User: The target is the toxin CcdB: MQFDVYSNPIVRARTAFPLVASLQSDLADTGDDRVVAFLAPSDALRQFPGRLMPIVTVNAADYVLLVPSLTNLPARDLKQTIGNIARYRESIVAALDHLFMGV

The starting minibinder is: MDWKKLKLFIIAILGFRYIVKLIKKKFPKVYRKNEREIRRELRRLARKVAKDPKKINEAFEELAEFEAKIMEEVRKAQRQ

In silico complex, binder last:
């Protein structure tokens, strides 16, 4: 589901980016893949938050959503949702619009 | 070739270049330390996909791992 949050399946990236958020319905569906953005703990990147990198809360912890750090993951690696950030839809969609209009 | 996936990979590369621009501005010592490696890795990933487009998923994973590495350097600099 759009804006669902999962554990990052890329083990070597998990220390910096413990979670990923699905952005799939805002981009073309590639079938068996999902477009995700990384979530970093907010205290790890205190100077980065801004229009393209909103702060979101997942299960009482704050993260920076790195909208510019998009990646493509197999859908089968995204099985157990940990939370959902749909309540931040307006800021996330604004970040995506800015990213794609600027490229 | 999946042109949508290639387009997404190009967007991911550009997104990381935007993050590097922020690092250059806010953490110039981290940028100077890693500048050559960042350029080398981005060229390597671009060549990897160009040489064998079937390796694009592998390139996405390698890009994510490299981004994570650079962000750990930022985190360390932020604490000091």
């Amino acid at each position: 589901m759009q804006f669902d949050v999962y554990s990052n399946p890329i083990v070597r990236a998990r220390t910096a980016f413990p979670l990923v958020a699905s952005l799939q319905s805002d981009l073309a569906d590639t079938g068996d893949d999902r477009v995700v953005a990384f979530l970093a703990p907010s205290d790890a990147l205190r100077q980065f938050p801004g229009r393209l990198m909103p702060i979101v809360t997942v299960n009482a912890a704050d993260y920076v959503l790195l909208v510019p750090s998009l990646t493509n993951l197999p859908a089968r690696d995204l099985k157990q949702t940990i939370g959902n950030i749909a309540r931040y839809r307006e800021s996330i969609v604004a970040a995506l619009d800015h990213l794609f209009m600027g490229v | 070739m999946d042109w949508k996936k290639l387009k997404l990979f190009i967007i991911a590369i550009l997104g990381f270049r935007y993050i590097v621009k922020l690092i250059k501005k806010k953490f110039p010592k981290v940028y100077r330390k890693n500048e050559r490696e960042i350029r080398r890795e981005l060229r390597r990933l671009a060549r990897k996909v160009a040489k064998d487009p079937k390796k694009i998923n592998e390139a996405f994973e390698e890009l994510a791992e490299f981004e994570a590495k650079i962000m750990e350097e930022v985190r360390k600099a932020q604490r000091q």

All structures and binding outcomes here are computed, not measured. What does A64Y/E65D do?

Advisor: It is predicted to be strongly deleterious. In the binder's third helix, Ala64 rests against target Phe38, and Glu65 against target Ile10 and Arg12. The mutant has no reliable pose. Tyrosine may be too bulky, but the shorter aspartate could also contribute.

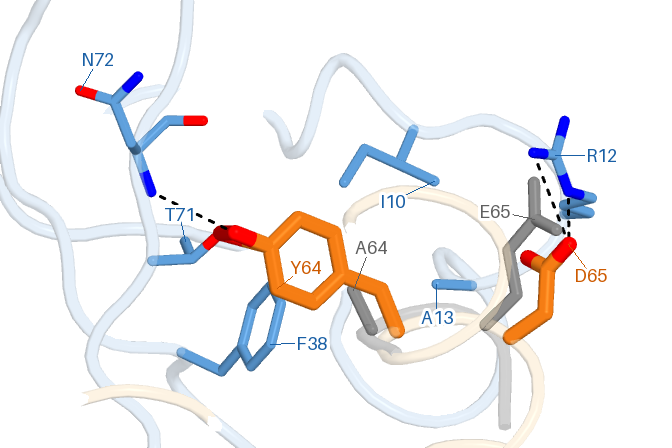
A64Y/E65D near target Ile10, Arg12 and Phe38, with old side chains gray, new ones orange and target residues blue. The close-ups each come from a single predicted structure, whose polar contacts are dashed; the description keeps to bonds found in a majority of the models.

User: What about E61F/A68L, in the same helix?

Advisor: This pair is also predicted to be strongly deleterious. Phe61 loses glutamate's contact with target Ile10. Leu68 keeps alanine's partners, target Ala13 and Phe17, and adds Ile10 and Phe38, but binder Glu65 loses its contacts. The larger side chain may displace its neighbors.

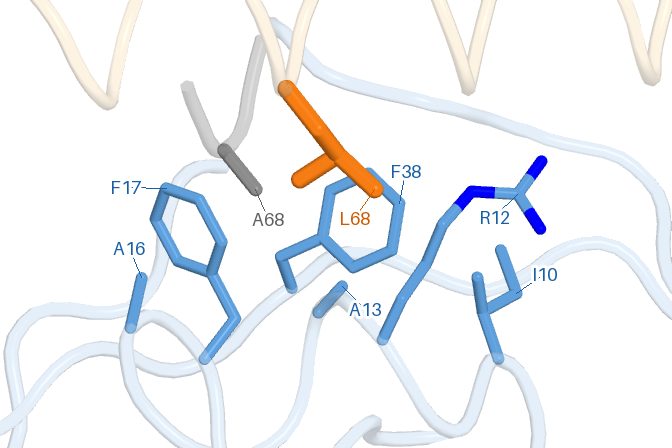
A68L with target Ile10, Ala13, Phe17 and Phe38.

User: And F27L/R75M?

Advisor: The prediction is beneficial, and this design becomes the template. Leu27, in a loop, keeps phenylalanine's contact with target Phe48 but drops Gln47. In the third helix, Arg75 packs only on target Ala44, whereas Met75 also reaches Ala16 and Leu45. Methionine plausibly suits this nonpolar patch, though neither mutation is tested alone.

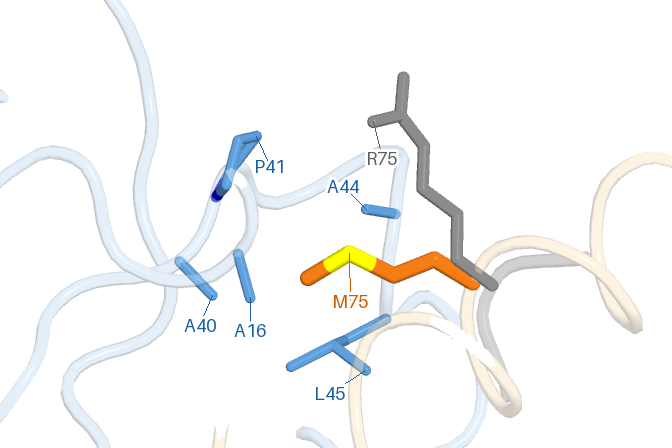
R75M with target Ala16, Ala44 and Leu45.

User: How does K5L/G15R fare, in the first helix?

Advisor: It is predicted to be highly deleterious. Leu5 trades lysine's salt bridge with target Asp33 for packing on Asn72. Gly15 only grazes target Pro68, while Arg15 packs on Pro68 and Leu99 and hydrogen-bonds to the latter's backbone. Binder Tyr18 and Ile19 both lose target Met53, so crowding may compound the lost charge pair.

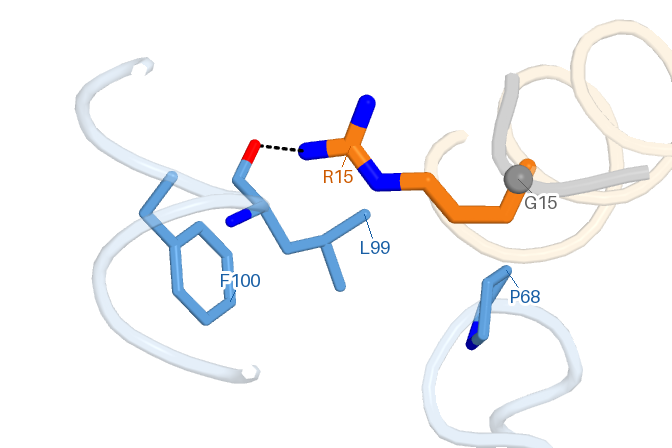
G15R with target Pro68, Leu99 and Phe100.

User: What does N57Q do?

Advisor: This mutation is predicted to be beneficial and joins the template. Asn57, in the third helix, hardly reaches target Asn72. Glutamine hydrogen-bonds to both its backbone and its side chain, so one extra methylene seems to bring the amide within range.

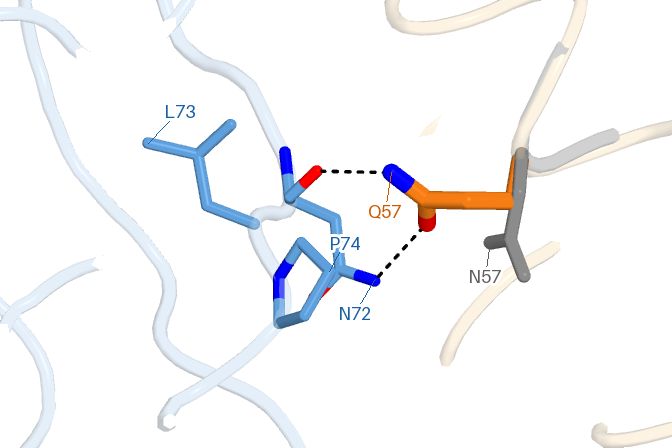
N57Q with target Asn72, Leu73 and Pro74.

User: And L22Y/M71E?

Advisor: A strongly deleterious effect is predicted. In the first helix, Tyr22 exchanges leucine's partners, target Phe48 and Met53, for Leu45. In the third, Glu71 keeps target Phe17 but swaps methionine's Leu45 contact for Ala16. Both put polar groups on a hydrophobic surface, where shedding water is probably costly.

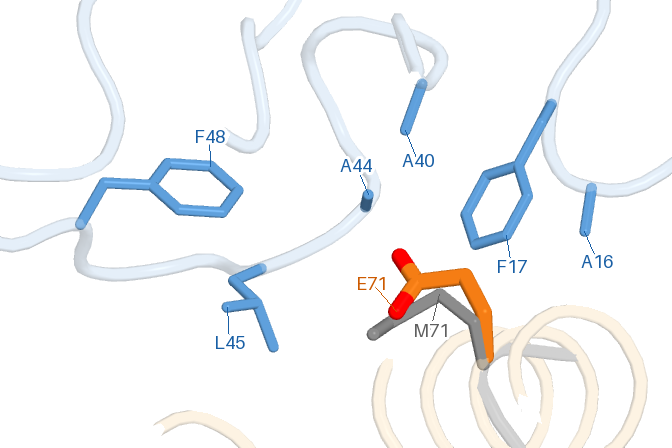
M71E with target Ala16, Phe17 and Leu45.

User: What about G15V/Q57R?

Advisor: Together they are predicted to be strongly deleterious. Val15 packs on target Pro68 and Leu99, which glycine only brushes, while binder Tyr18 and Leu22 lose contacts. Arg57 gains a salt bridge with target Asp33 and packing on Pro74, but forfeits both hydrogen bonds to Asn72. Either change could be responsible.

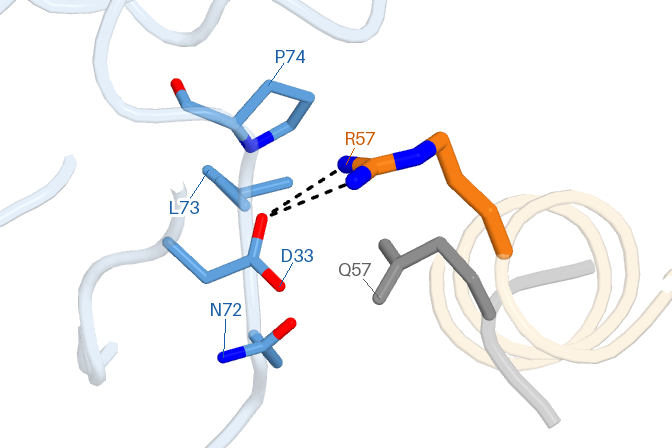
Q57R with target Asp33, Asn72 and Pro74.

User: How about F16L/K26S, in the first helix?

Advisor: The pair is predicted to be deleterious. Binder residue 16 barely meets target Pro68 in either form. Lys26 lies against target Gln47 and hydrogen-bonds to its backbone, whereas the short serine touches Phe48 instead. Losing lysine's reach is a plausible cause.

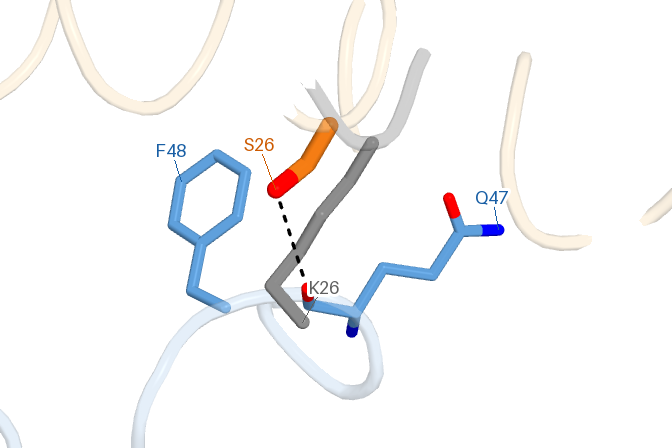
K26S with target Gln47 and Phe48.

User: And K4R?

Advisor: It is predicted to be neutral, so the template stays. Lys4, early in the first helix, skims target Ala28 and Thr30, and arginine skims only Thr30, with the same charge.

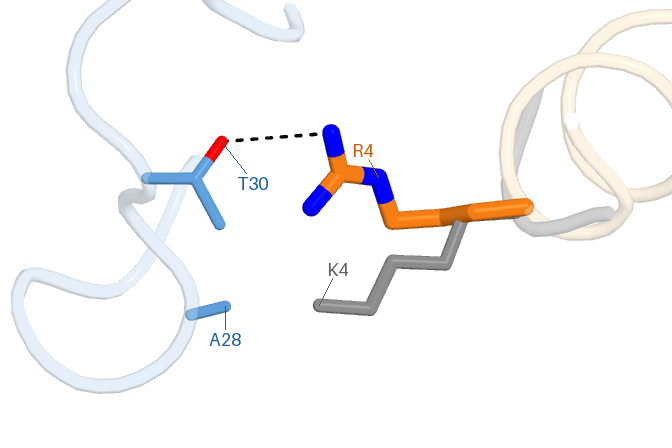
K4R with target Ala28 and Thr30.

User: What does E61S/Q78D do?

Advisor: The predicted effect is again neutral. Ser61 gives up only a marginal contact with target Ile10. Near the binder's C-terminus, Gln78 packs on target Leu45 and Gln47 and hydrogen-bonds to the Arg46 backbone. Asp78 loses Leu45 but hydrogen-bonds to Arg46 and Gln47, perhaps an even trade.

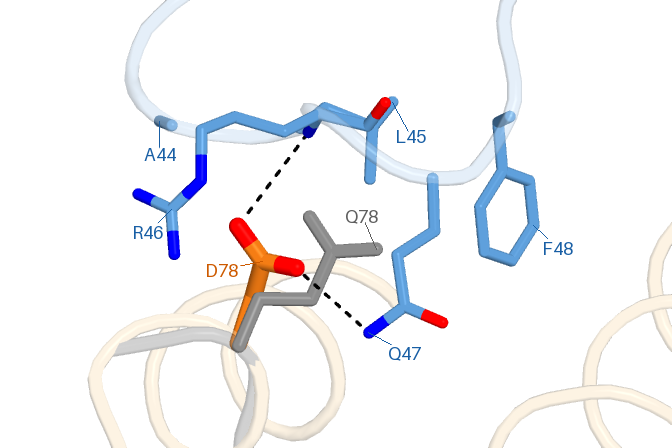
Q78D with target Leu45, Arg46 and Gln47.

User: And A68M/M71F?

Advisor: This design is predicted to be strongly deleterious. Met68 adds target Ile10 and Phe38 to alanine's contacts, and Phe71 adds target Leu66 to methionine's. Binder Leu8, Tyr18 and Glu65 each lose a contact. As with Leu68, extra bulk may disturb an already close fit.

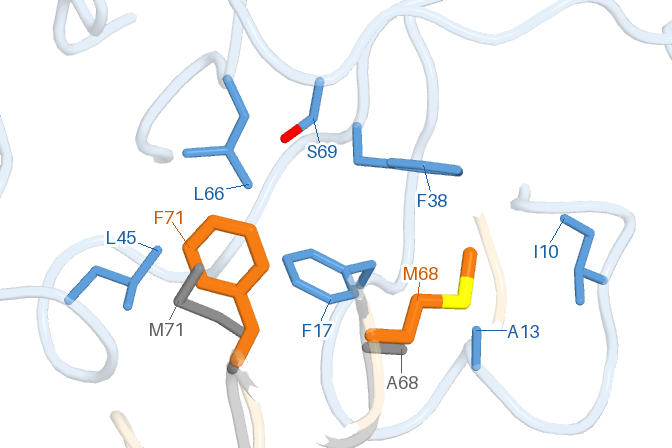
A68M/M71F with target Ile10, Phe17, Phe38 and Leu66.

User: What about L8Y/A64L?

Advisor: The prediction is strongly deleterious. Tyr8, in the first helix, keeps leucine's contact with target Val35 but loses Asn72. Leu64 extends beyond target Phe38 to Ile10, Ala13 and Phe17. Both designs that enlarge Ala64 fare badly, suggesting limited room, although each carries a second mutation.

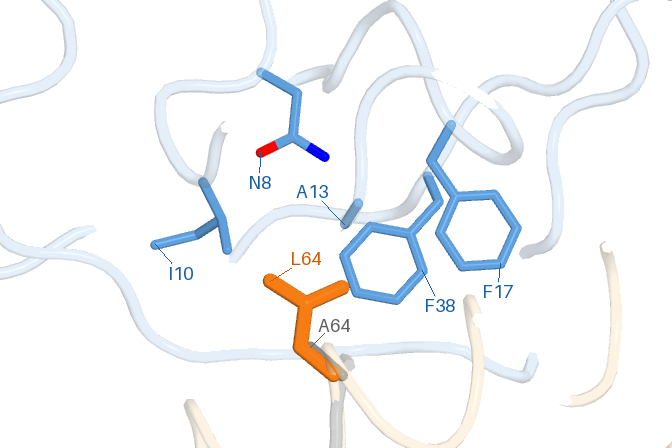
A64L with target Ile10, Ala13, Phe17 and Phe38.

User: How does L8I/Q78E fare?

Advisor: It is predicted to be beneficial and becomes the template. Ile8 keeps target Val35 and loses Asn72, while binder Ala12 gains target Leu70. Glu78 retains glutamine's contacts, adding packing on target Arg46 and a hydrogen bond to the Gln47 backbone. A carboxylate suits backbone NH groups, but the credit cannot be divided between the mutations.

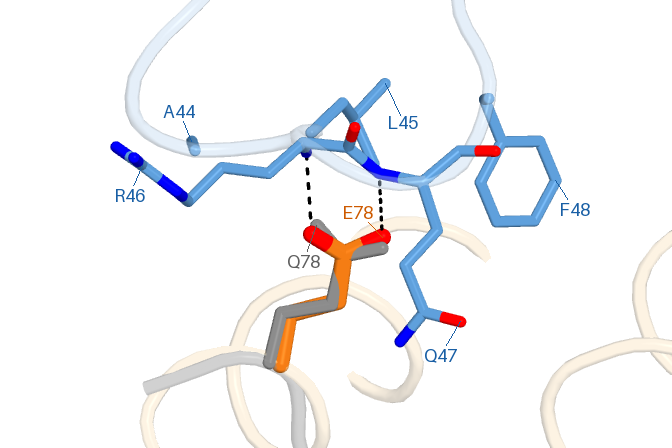
Q78E with target Leu45, Arg46 and Gln47.

User: And K4L?

Advisor: This one is predicted to be neutral. Lysine only brushes target Gln24, Ala28 and Thr30, and leucine makes no lasting contact, so little seems to be at stake.

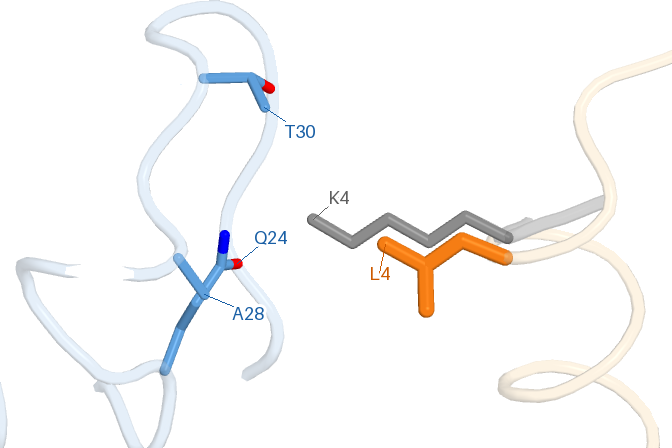
K4L with target Gln24, Ala28 and Thr30.

User: What about I11F/I19V, in the first helix?

Advisor: A neutral result is predicted. Phe11 packs on target Phe100, as isoleucine does. The smaller Val19 loosens isoleucine's contacts with target Met53, Pro68 and Ser69, with no evident net cost.

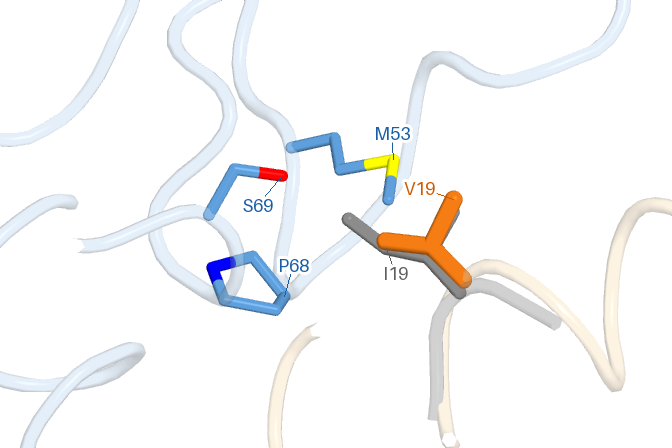
I19V with target Met53, Pro68 and Ser69.

User: And I19L/E78P?

Advisor: These mutations are predicted to be deleterious. Of isoleucine's partners, Leu19 keeps only target Pro68. Pro78 loses all of glutamate's contacts, and binder Lys26 lets go of target Gln47. Proline has no side-chain hydrogen-bonding group and disrupts helices, making it the likelier cause.

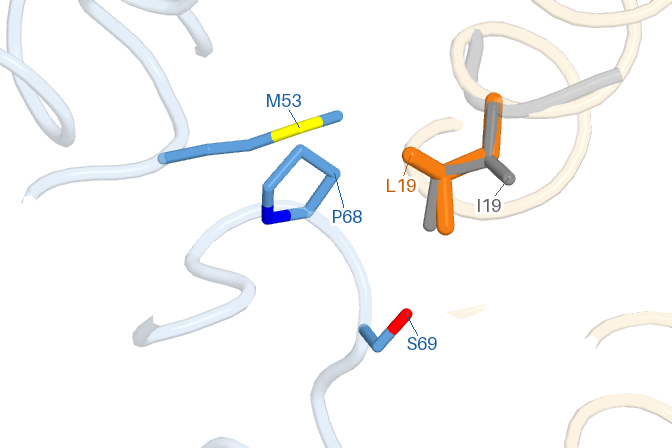
I19L with target Met53, Pro68 and Ser69.

User: What does Y18L do?

Advisor: It is predicted to be neutral. Tyr18, in the first helix, covers target Leu52, Met53 and Pro68, and leucine keeps only Leu52. The contacts do not explain why this costs so little.

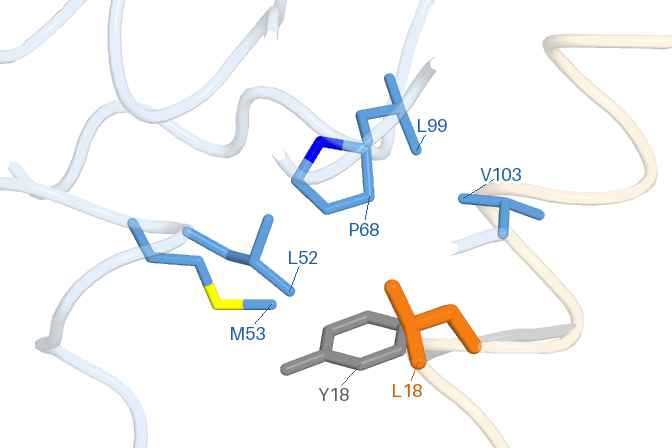
Y18L with target Leu52, Met53 and Pro68.

User: How about E65M?

Advisor: Neutral is the prediction here too. Methionine keeps glutamate's packing on target Arg12 and loses Ile10, so the negative charge appears dispensable.

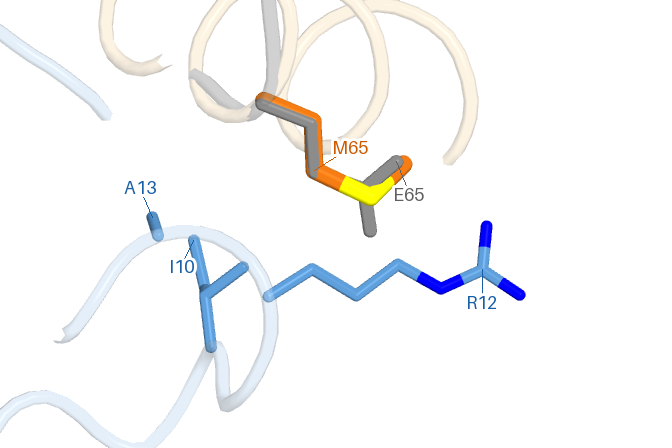
E65M with target Ile10, Arg12 and Ala13.

User: And K4E/Y18F?

Advisor: The pair is predicted to be neutral. Glu4 loses lysine's faint contacts, and Phe18 keeps target Leu52, Met53 and Pro68, suggesting that tyrosine's hydroxyl adds little.

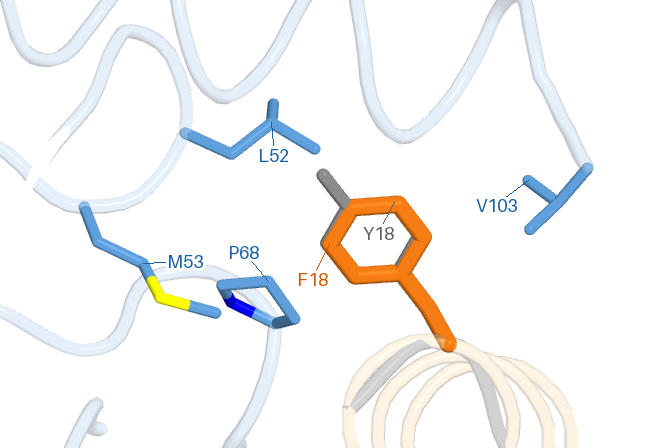
Y18F with target Leu52, Met53 and Pro68.

User: Which design is best overall?

Advisor: The one carrying L8I/F27L/N57Q/R75M/Q78E, which has a confidently modelled interface and is predicted to be far better than the start: MDWKKLKIFIIAILGFRYIVKLIKKKLPKVYRKNEREIRRELRRLARKVAKDPKKIQEAFEELAEFEAKIMEEVMKAERQ

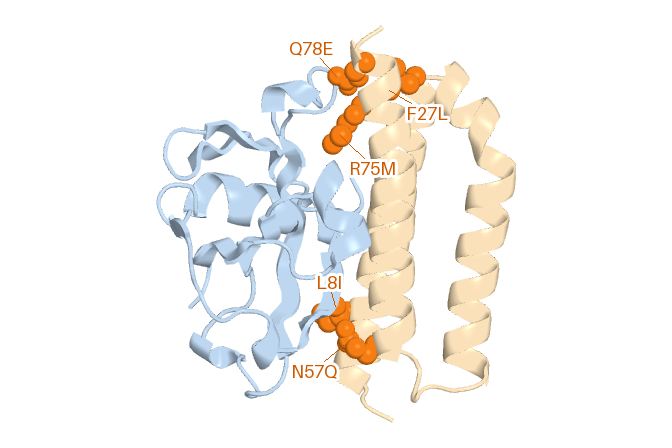
The final complex, with the target pale blue, the binder pale orange and side chains that differ from the start as orange spheres.

User: What does this target want from a binder?

Advisor: The predictions favor close hydrophobic packing from two helices. Binder Ile8 meets target Val35, Leu22 meets target Phe48 and Met53, and Phe60 meets target Thr71 and Asn72. Binder Met71 and Met75 cover target Phe17, Ala44 and Leu45. Alanine is favored at binder positions 64 and 68, facing target Phe38 and Phe17, and glycine at 15.

Around this packing, they favor polar side chains with enough reach: binder Gln57 for target Asn72, binder Glu78 and Lys26 for the target's Arg46–Gln47 loop, and binder Lys5 for target Asp33. Binder position 4 tolerates varied chemistry, 11 and 18 accept other hydrophobic residues, and 65 accepts methionine.

The predictions disfavor added bulk at binder positions 15, 64 and 68, polar groups at 22 and 71, and proline at 78, though all of this evidence comes from paired mutations.